The target was a carboxypeptidase regulatory-like domain-containing protein from Planctomycetaceae.

Target sequence: MTFNIRLAGLALVVLTWHGCGKATESNWLSTHPARGQVKINGVPACGAIVRLYPVNPQAEDRSPVVPTGHVKADGSFELTTYSTGDGSPAGDYRVTLEWPDPQVNASRGAMPEDPPDRLKSRFLKPERSTLKVLIAAGKNELEPIVLDKVEILAGSSLK

Starting minibinder: DEERRERFYRRFLDFFKKSGLEYPALYLEENYPGFSSLEQFKRFIRREMKRAPLSPGQQEEMRRRFMED

A model of the two together, with the target as the first chain:
């Protein structure tokens, strides 16, 4: 039982350890640094979250981590997949955007469990995304993501 | 206890900023006075771990700090 659970129940974890060895994190794909910008309705999208999903996803994708970037006050972001700032594996990606509002306290001392997305969840689905980026070997300076005249959730902070 | 809570807050804020996690840092800065307990703060951390995945190493460290297991 314990041996079977260790092999079967931890198949992903055990394969990671056996495939990794001591020399590398062997299930990690090579990543390439990538930077970009997000501006929404003329405002740097501070606090937005950028996620990359492969245009041609593989059912057996061995890299479950989604390349992600958090947009800074100046509108810039850097992608992270495995280690901070390491970028993204090379490939073509659809981009999703979430812009949660850090100003969530509108009720009497109650903290909302889930801050609303200022973009009204309209950019969260990769299959609907018209935003694409290409990650190539080397350093990637991505084309700015500029959304104009998009609907913002009423009462949102625009800082 | 308040000094302890503030030390906890500053440790996570530093972690978020060093890790490029702008949104959770903004949320924490905007809402820290509204956190009334460590349990509430731990719930926030757990929520943000689900919202935006950390790198494998950062996520494990976050869990260790938050779960206290």
């Amino acid at each position: 039982m314990t041996f079977n659970i260790r092999l079967a129940g931890l198949a992903l974890v055990v394969l990671t350890w056996h495939g990794c060895g001591k020399a590398t994190e062997s299930n990690w794909l090579s990543t390439h640094p990538a930077r970009g910008q997000v501006k929404i309705n003329g405002v740097p999208a501070c606090g937005a979250i950028v996620r990359l999903y492969p245009v041609n996803p593989q059912a057996e994708d061995r890299s479950p981590v989604v390349p992600t970037g958090h947009v800074k006050a100046d509108g810039s972001f850097e992608l992270t997949t495995y280690s901070t700032g390491d970028g993204s594996p090379a490939g073509d990606y659809r981009v999703t955007l979430e812009w949660p509002d850090p100003q969530v306290n509108a009720s009497r001392g109650a903290m909302p469990e889930d801050p609303p997305d200022r973009l009204k969840s309209r950019f969260l689905k990769p299959e609907r995304s018209t935003l694409k980026v290409l990650i190539a070997a080397g350093k990637n300076e991505l084309e700015p993501i500029v959304l104009d005249k998009v609907e913002i959730l009423a009462g949102s902070s625009l800082k | 206890d308040e000094e302890r809570r503030e030390r906890f807050y500053r440790r996570f804020l530093d972690f978020f900023k060093k890790s490029g996690l702008e949104y959770p840092a903004l949320y924490l800065e905007e809402n820290y006075p509204g956190f009334s307990s460590l349990e509430q703060f731990k719930r926030f951390i757990r929520r943000e771990m689900k919202r935006a995945p950390l790198s494998p190493g950062q996520q494990e460290e976050m869990r260790r700090r938050f779960m206290e297991d």

Every structure and every effect on binding described here was computed, and none was measured.

We begin with Pro56→Leu in the binder, and what happened to predicted binding was that it fell sharply. Pro56, at the start of the binder's fourth helix, had nestled against the target's Trp28, Val65 and Tyr82. With leucine, no reliable bound arrangement emerged. Proline's compact ring suits both a helix start and an aromatic neighbour, so greasiness alone was probably not enough. The starting design stayed.

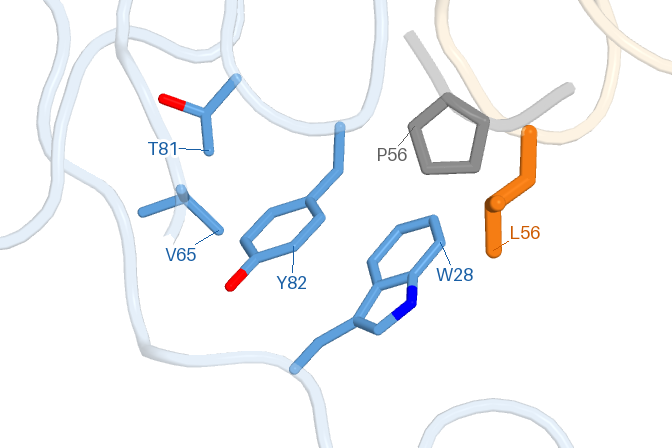
Pro56→Leu near the target's Trp28, Val65 and Tyr82, with the old side chain gray, the new one orange and target residues blue. Dashes in these pictures mark polar contacts in a single prediction; some don't hold up in repeat predictions, and the text doesn't count them.

With Glu22→Lys and Ser55→Arg in place, the binder was predicted to hold the target far more loosely. Glu22, in the second helix, had rested on the target's His70, Val71 and Lys72. Ser55, in a loop, had lain against the target's Tyr82 and hydrogen-bonded to its backbone. The mutant could not be placed with confidence. Repulsion from Lys72 or crowding at Tyr82 might explain that.

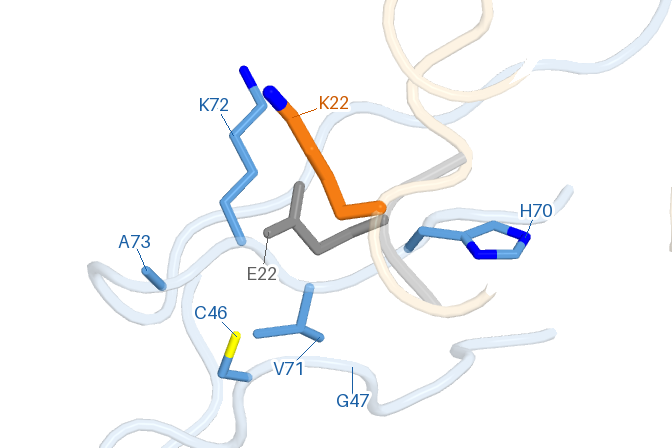
Glu22→Lys laid onto the earlier pose, near the target's His70, Val71 and Lys72.

The complex with the Glu22→Asp, Arg51→Tyr mutant was predicted to be much weaker than that of the best design so far, and its geometry was uncertain. The binder's Arg51, in the third helix, had formed salt bridges with the target's Glu98 and Asp114, touched Ile49 and Pro100, and made a backbone hydrogen bond with the target's own Arg51. Tyrosine cannot supply that positive charge. Aspartate kept the charge at position 22 but shortened its reach, which may also have mattered.

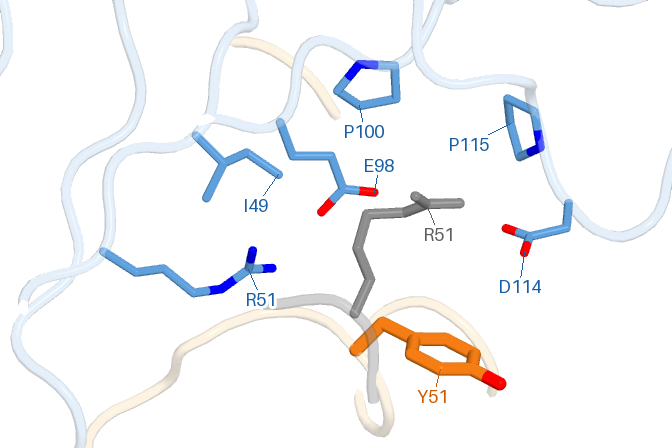
Arg51→Tyr laid onto the earlier pose, near the target's Glu98, Pro100 and Asp114.

For Tyr27→Asn with Phe44→Tyr, binding was expected to decrease greatly. Tyr27, in the second helix, had covered the target's Pro102 and Pro115, while Phe44, in the third, only grazed the target's Met111. No dependable pose was found. Small, polar asparagine seems a poor partner for proline rings, though the added hydroxyl at position 44 could have contributed.

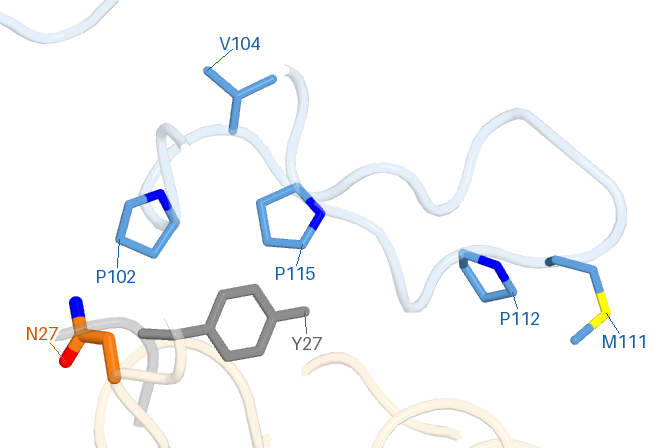
Tyr27→Asn near the target's Pro102 and Pro115.

In predicted binding, the Glu30→Gln, Gln58→Arg mutant was severely impaired. Glu30, in the second helix, had leaned on the target's Pro102, and Gln58, in the fourth, had brushed the target's Thr84. Both changes made the binder more positive, but those modest contacts do not explain why the model could no longer settle on a pose.

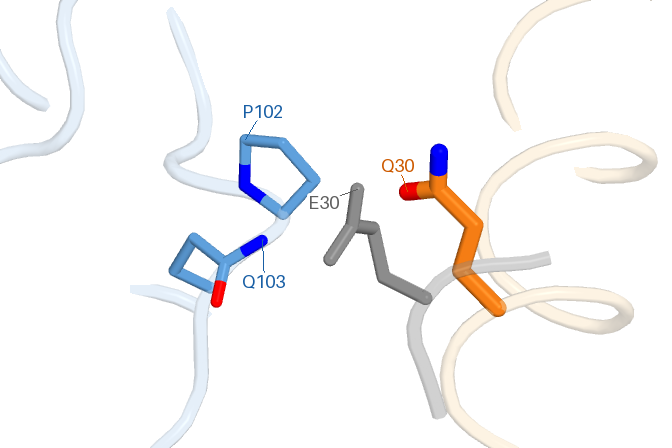
Glu30→Gln near the target's Pro102 and Gln103.

Next to the best design so far, the Phe35→Tyr, Ser55→Lys mutant was predicted to bind far worse, with no trustworthy placement. The binder's loop residue Phe35 had touched the target's Met111, where a hydroxyl might be unwelcome. Ser55 had again become long and positive, perhaps spoiling its close fit to the target's Tyr82.

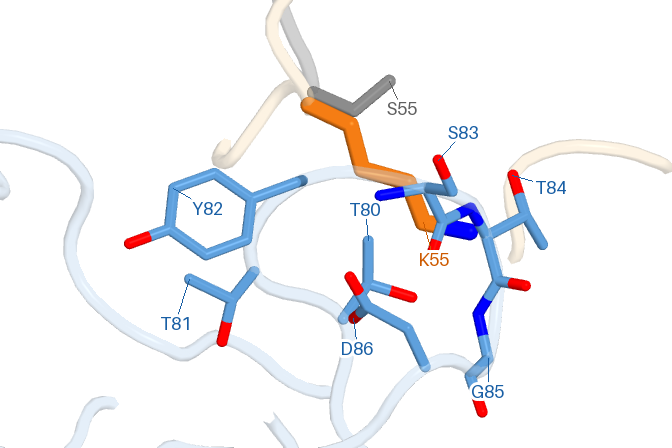
Ser55→Lys laid onto the earlier pose, near the target's Thr81, Tyr82 and Ser83.

With Lys18→Arg and Pro24→Ile, computed binding dropped steeply, and the pose was left unresolved. Lys18, in the first helix, had scarcely reached the target's Thr84, whereas Pro24 had sat against the target's His70. Branched isoleucine may have fitted poorly at the start of the second helix, although the two changes were never separated.

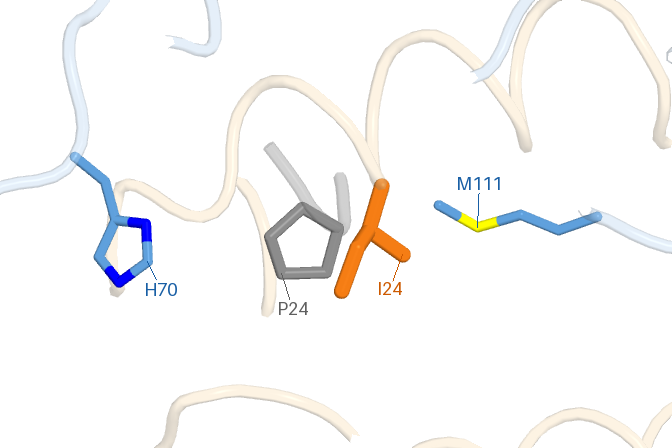
Pro24→Ile near the target's His70 and Met111.

Once Arg47→Tyr and Arg51→Phe were introduced, the modelled grip became far looser. Arg47, a turn from Arg51 in the binder's third helix, had hydrogen-bonded to the backbone of the target's Glu113 and touched Asp114. No convincing complex formed, plausibly because this acidic patch now faced neutral rings in place of positive charges.

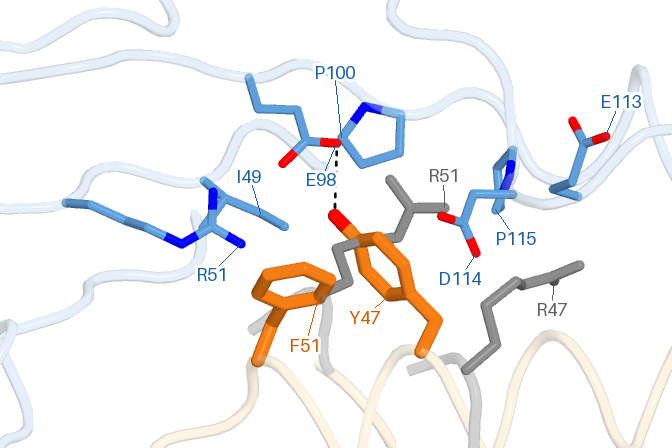
Arg47→Tyr and Arg51→Phe near the target's Glu98, Glu113 and Asp114.

The complex with the Arg43→Glu mutant was predicted to be tighter than that of the best design so far. Arg43, in the third helix, had made no lasting target contact, while glutamate settled against the target's Met111. Elsewhere, the binder's Tyr23 reached the target's Pro115, and the binder's Gln40 and Arg51 gained hydrogen bonds to the backbones of the target's Ala110 and Pro115, respectively. Glutamate made no salt bridge to the target, so it may have helped indirectly, by steadying an arginine-rich helix. This change was carried forward.

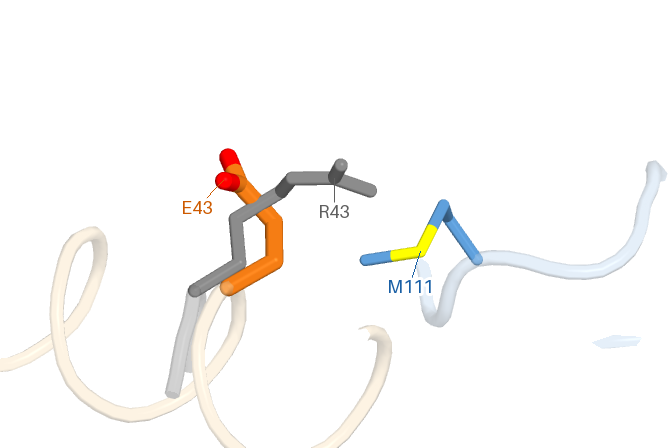
Arg43→Glu near the target's Met111, with the old binder laid onto the new pose.

On that background, Phe12→Met with Ser55→Trp was expected to decrease binding. Position 12, in the first helix, lost its contact with the target's Leu10. Tryptophan spread over the target's Thr68, Thr80, Thr81 and Tyr82, but gave up serine's hydrogen bond. The binder shifted, gaining a hydrogen bond from Gln58 to the target's Thr84, while its Phe8, Leu26 and Gln40 lost their holds on the target's Leu10, Pro102 and Ala110. Broader local contact apparently did not repay those losses, and we kept the previous design.

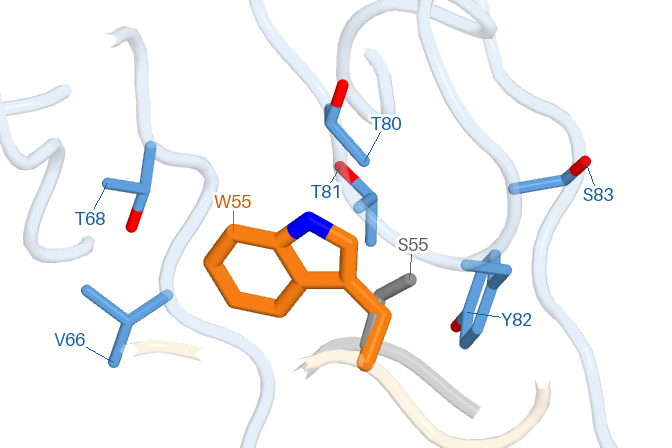
Ser55→Trp near the target's Thr68, Thr80, Thr81 and Tyr82.

As for predicted binding, the Asn31→Trp mutant was badly impaired. Asn31, in the second helix, had hydrogen-bonded to the backbone of the target's Pro102, and tryptophan gave no credible pose. Since this change came alone, we can suspect that the large ring was too bulky beside that stretch of the target.

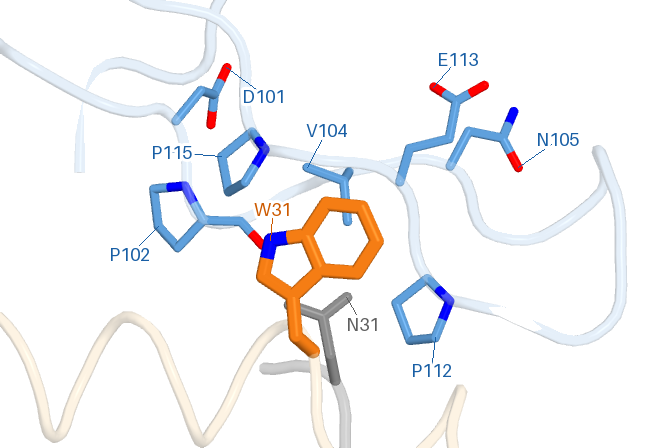
Asn31→Trp near the target's Pro102, Val104 and Pro112.

Next to the best design so far, the Gly20→Gln, Arg63→Gln mutant was predicted to bind better. Gly20, in the loop after the first helix, had hardly touched the target's His70. Glutamine reached the target's Thr84 and hydrogen-bonded to Glu78, a natural partner for an amide. Position 63, in the fourth helix, lost faint contacts with the target's Val14 and Leu15. The binder's Asn31 also met the target's Pro112, and its Gln58 bonded to Thr84, while its Phe8 and Phe12 left the target's Leu10 and its Gln40 lost the bond to Ala110. The new polar contacts offer a plausible explanation, but neither change was tested alone. Both were kept.

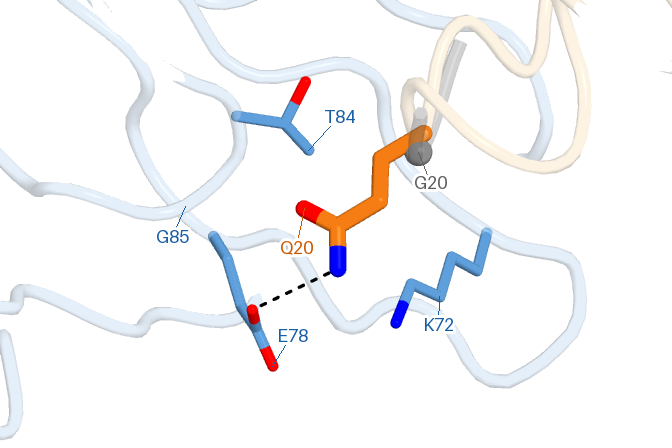
Gly20→Gln near the target's Lys72, Glu78 and Thr84.

With Ser19→His and Tyr27→Met added, predicted binding went up. At the end of the first helix, serine had only skimmed the target's Thr84, whereas the longer histidine lay against it and formed a hydrogen bond. Methionine retained tyrosine's contacts with the target's Pro102 and Pro115, but surrendered those with Val104 and Pro112 and a hydrogen bond to the Glu113 backbone. The binder's Arg51 gained packing on the target's Pro100 and Pro115, its Glu22 traded packing on His70 for Cys46, and its Tyr23 left Gly47. A flexible nonpolar chain apparently sufficed at position 27, though histidine may have supplied the gain. This became the best design so far.

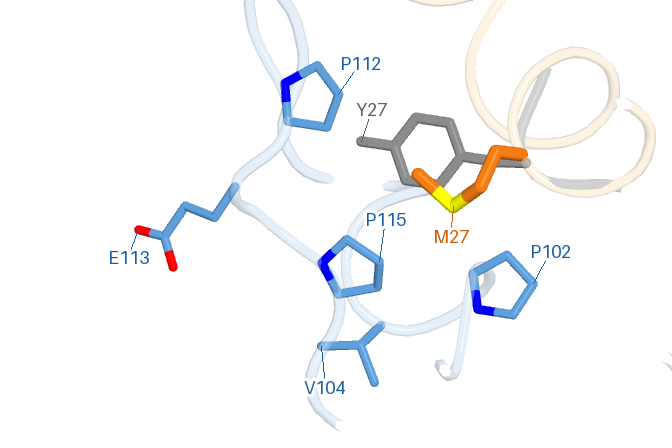
Tyr27→Met near the target's Pro102, Pro112 and Pro115.

With Gln40→Tyr and Arg51→Gln in place, the binder was expected to attach far more loosely, and no firm pose was obtained. Gln40, in the third helix, had by now recovered its hydrogen bond to the backbone of the target's Ala110, which tyrosine might not reproduce. Neutral glutamine at position 51 could not maintain the salt bridge to the target's Glu98.

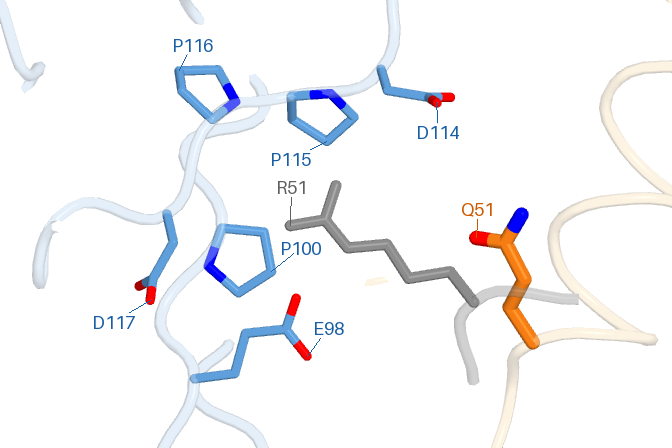
Arg51→Gln laid onto the earlier pose, near the target's Glu98, Pro100 and Pro115.

The complex with the Arg51→Gln, Glu60→Asp mutant was predicted to be far weaker than that of the best design so far, and could not be modelled reliably. Glu60, in the fourth helix, had sat near the like-charged Glu25 of the target, and aspartate preserved that charge. The recurring loss of the binder's Arg51 was the likelier cause.

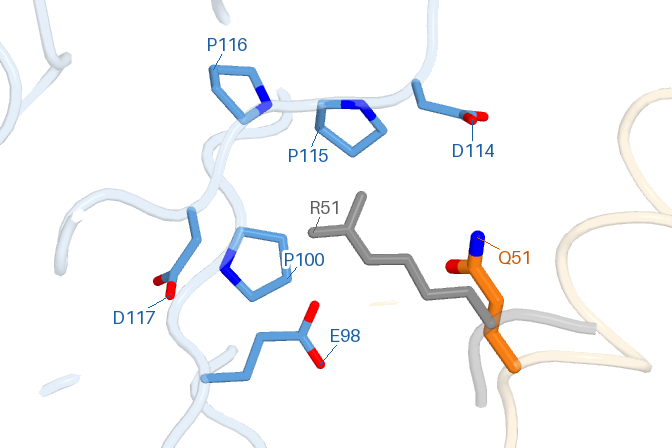
Arg51→Gln laid onto the earlier pose, near the target's Glu98, Asp114 and Pro115.

For Arg51→Tyr with Glu60→Ser, binding was expected to decrease greatly. Serine removed the negative charge near the target's Glu25, yet the binder found no well-defined position. Any relief was presumably outweighed by losing arginine's salt bridge to the target's Glu98 and its hydrogen bond to the Pro115 backbone.

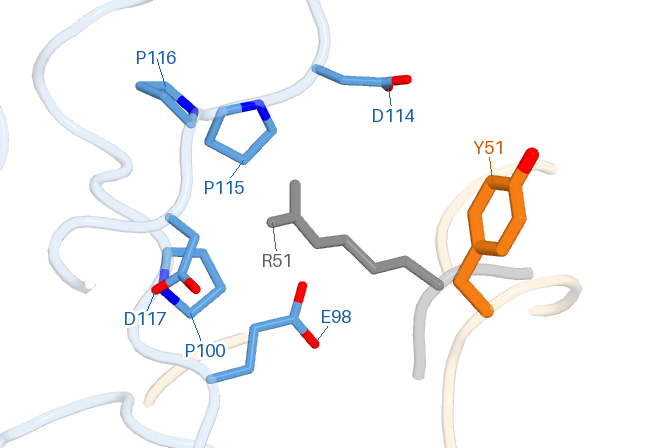
Arg51→Tyr laid onto the earlier pose, near the target's Glu98, Pro100 and Pro115.

In computed binding, the Leu21→Phe, Gly34→Asp mutant was heavily impaired. The binder's loop residue Leu21 had rested on the target's His70, and Gly34, ending the second helix, had just brushed the target's Gly109. The pose became uncertain. Either larger side chain might have crowded its site, or the helix end might have needed glycine's flexibility.

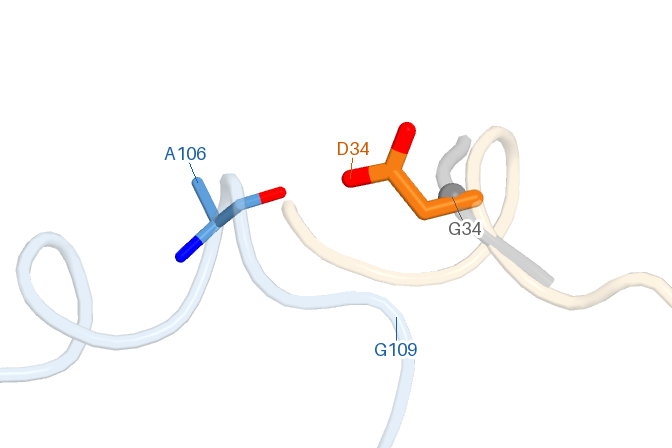
Gly34→Asp near the target's Ala106 and Gly109.

Next to the best design so far, the Glu22→Lys, Glu60→Tyr mutant was predicted to bind far worse, without a dependable pose. Glu22 had touched the target's Cys46, Val71 and Lys72 and made a backbone hydrogen bond with His70. Lysine beside Lys72 was again a possible problem, though tyrosine's bulk near the target's Glu25 could also have hurt.

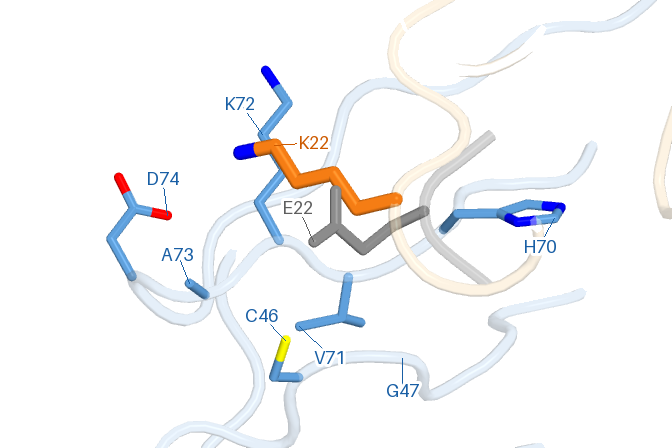
Glu22→Lys laid onto the earlier pose, near the target's Cys46, His70 and Lys72.

The best design overall therefore carried Ser19→His, Gly20→Gln, Tyr27→Met, Arg43→Glu and Arg63→Gln. It was predicted to bind far better than the start, with a confidently modelled interface.

Final minibinder: DEERRERFYRRFLDFFKKHQLEYPALMLEENYPGFSSLEQFKEFIRREMKRAPLSPGQQEEMQRRFMED

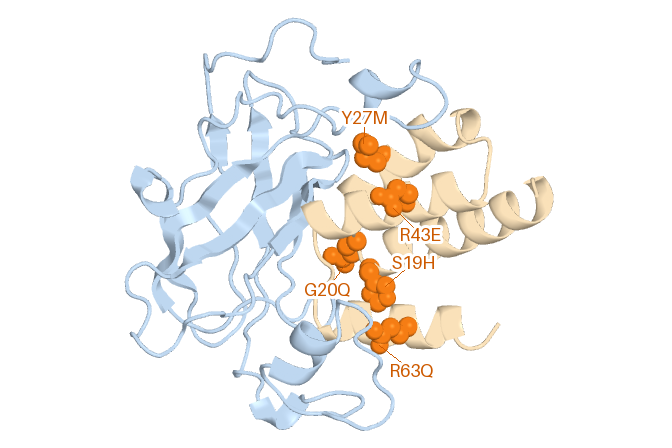
The final complex, with the target pale blue, the binder pale orange and side chains that differ from the start as orange spheres.

So what does this target want? The predictions favor binder arginines at 47 and 51, facing the target's Asp114 and Glu98. They favor a nonpolar surface, including Tyr23 and Met27, over the target's Pro100, Pro102 and Pro115, and Leu21, Glu22 and Pro24 around the target's His70. At the target's Tyr82, they favor the binder's compact Ser55 and Pro56. Gains came with changes at weakly engaged positions: the binder's Glu43 beside the target's Met111, and its hydrogen-bonding His19 and Gln20 reaching the target's Thr84 and Glu78.

The clearest things to avoid in the binder, each tested alone, were leucine at 56 and tryptophan at 31. The predictions also disfavored every mutant that replaced Arg51, enlarged Ser55, or shortened or reversed the charge of Glu22, although those changes always came with a second one.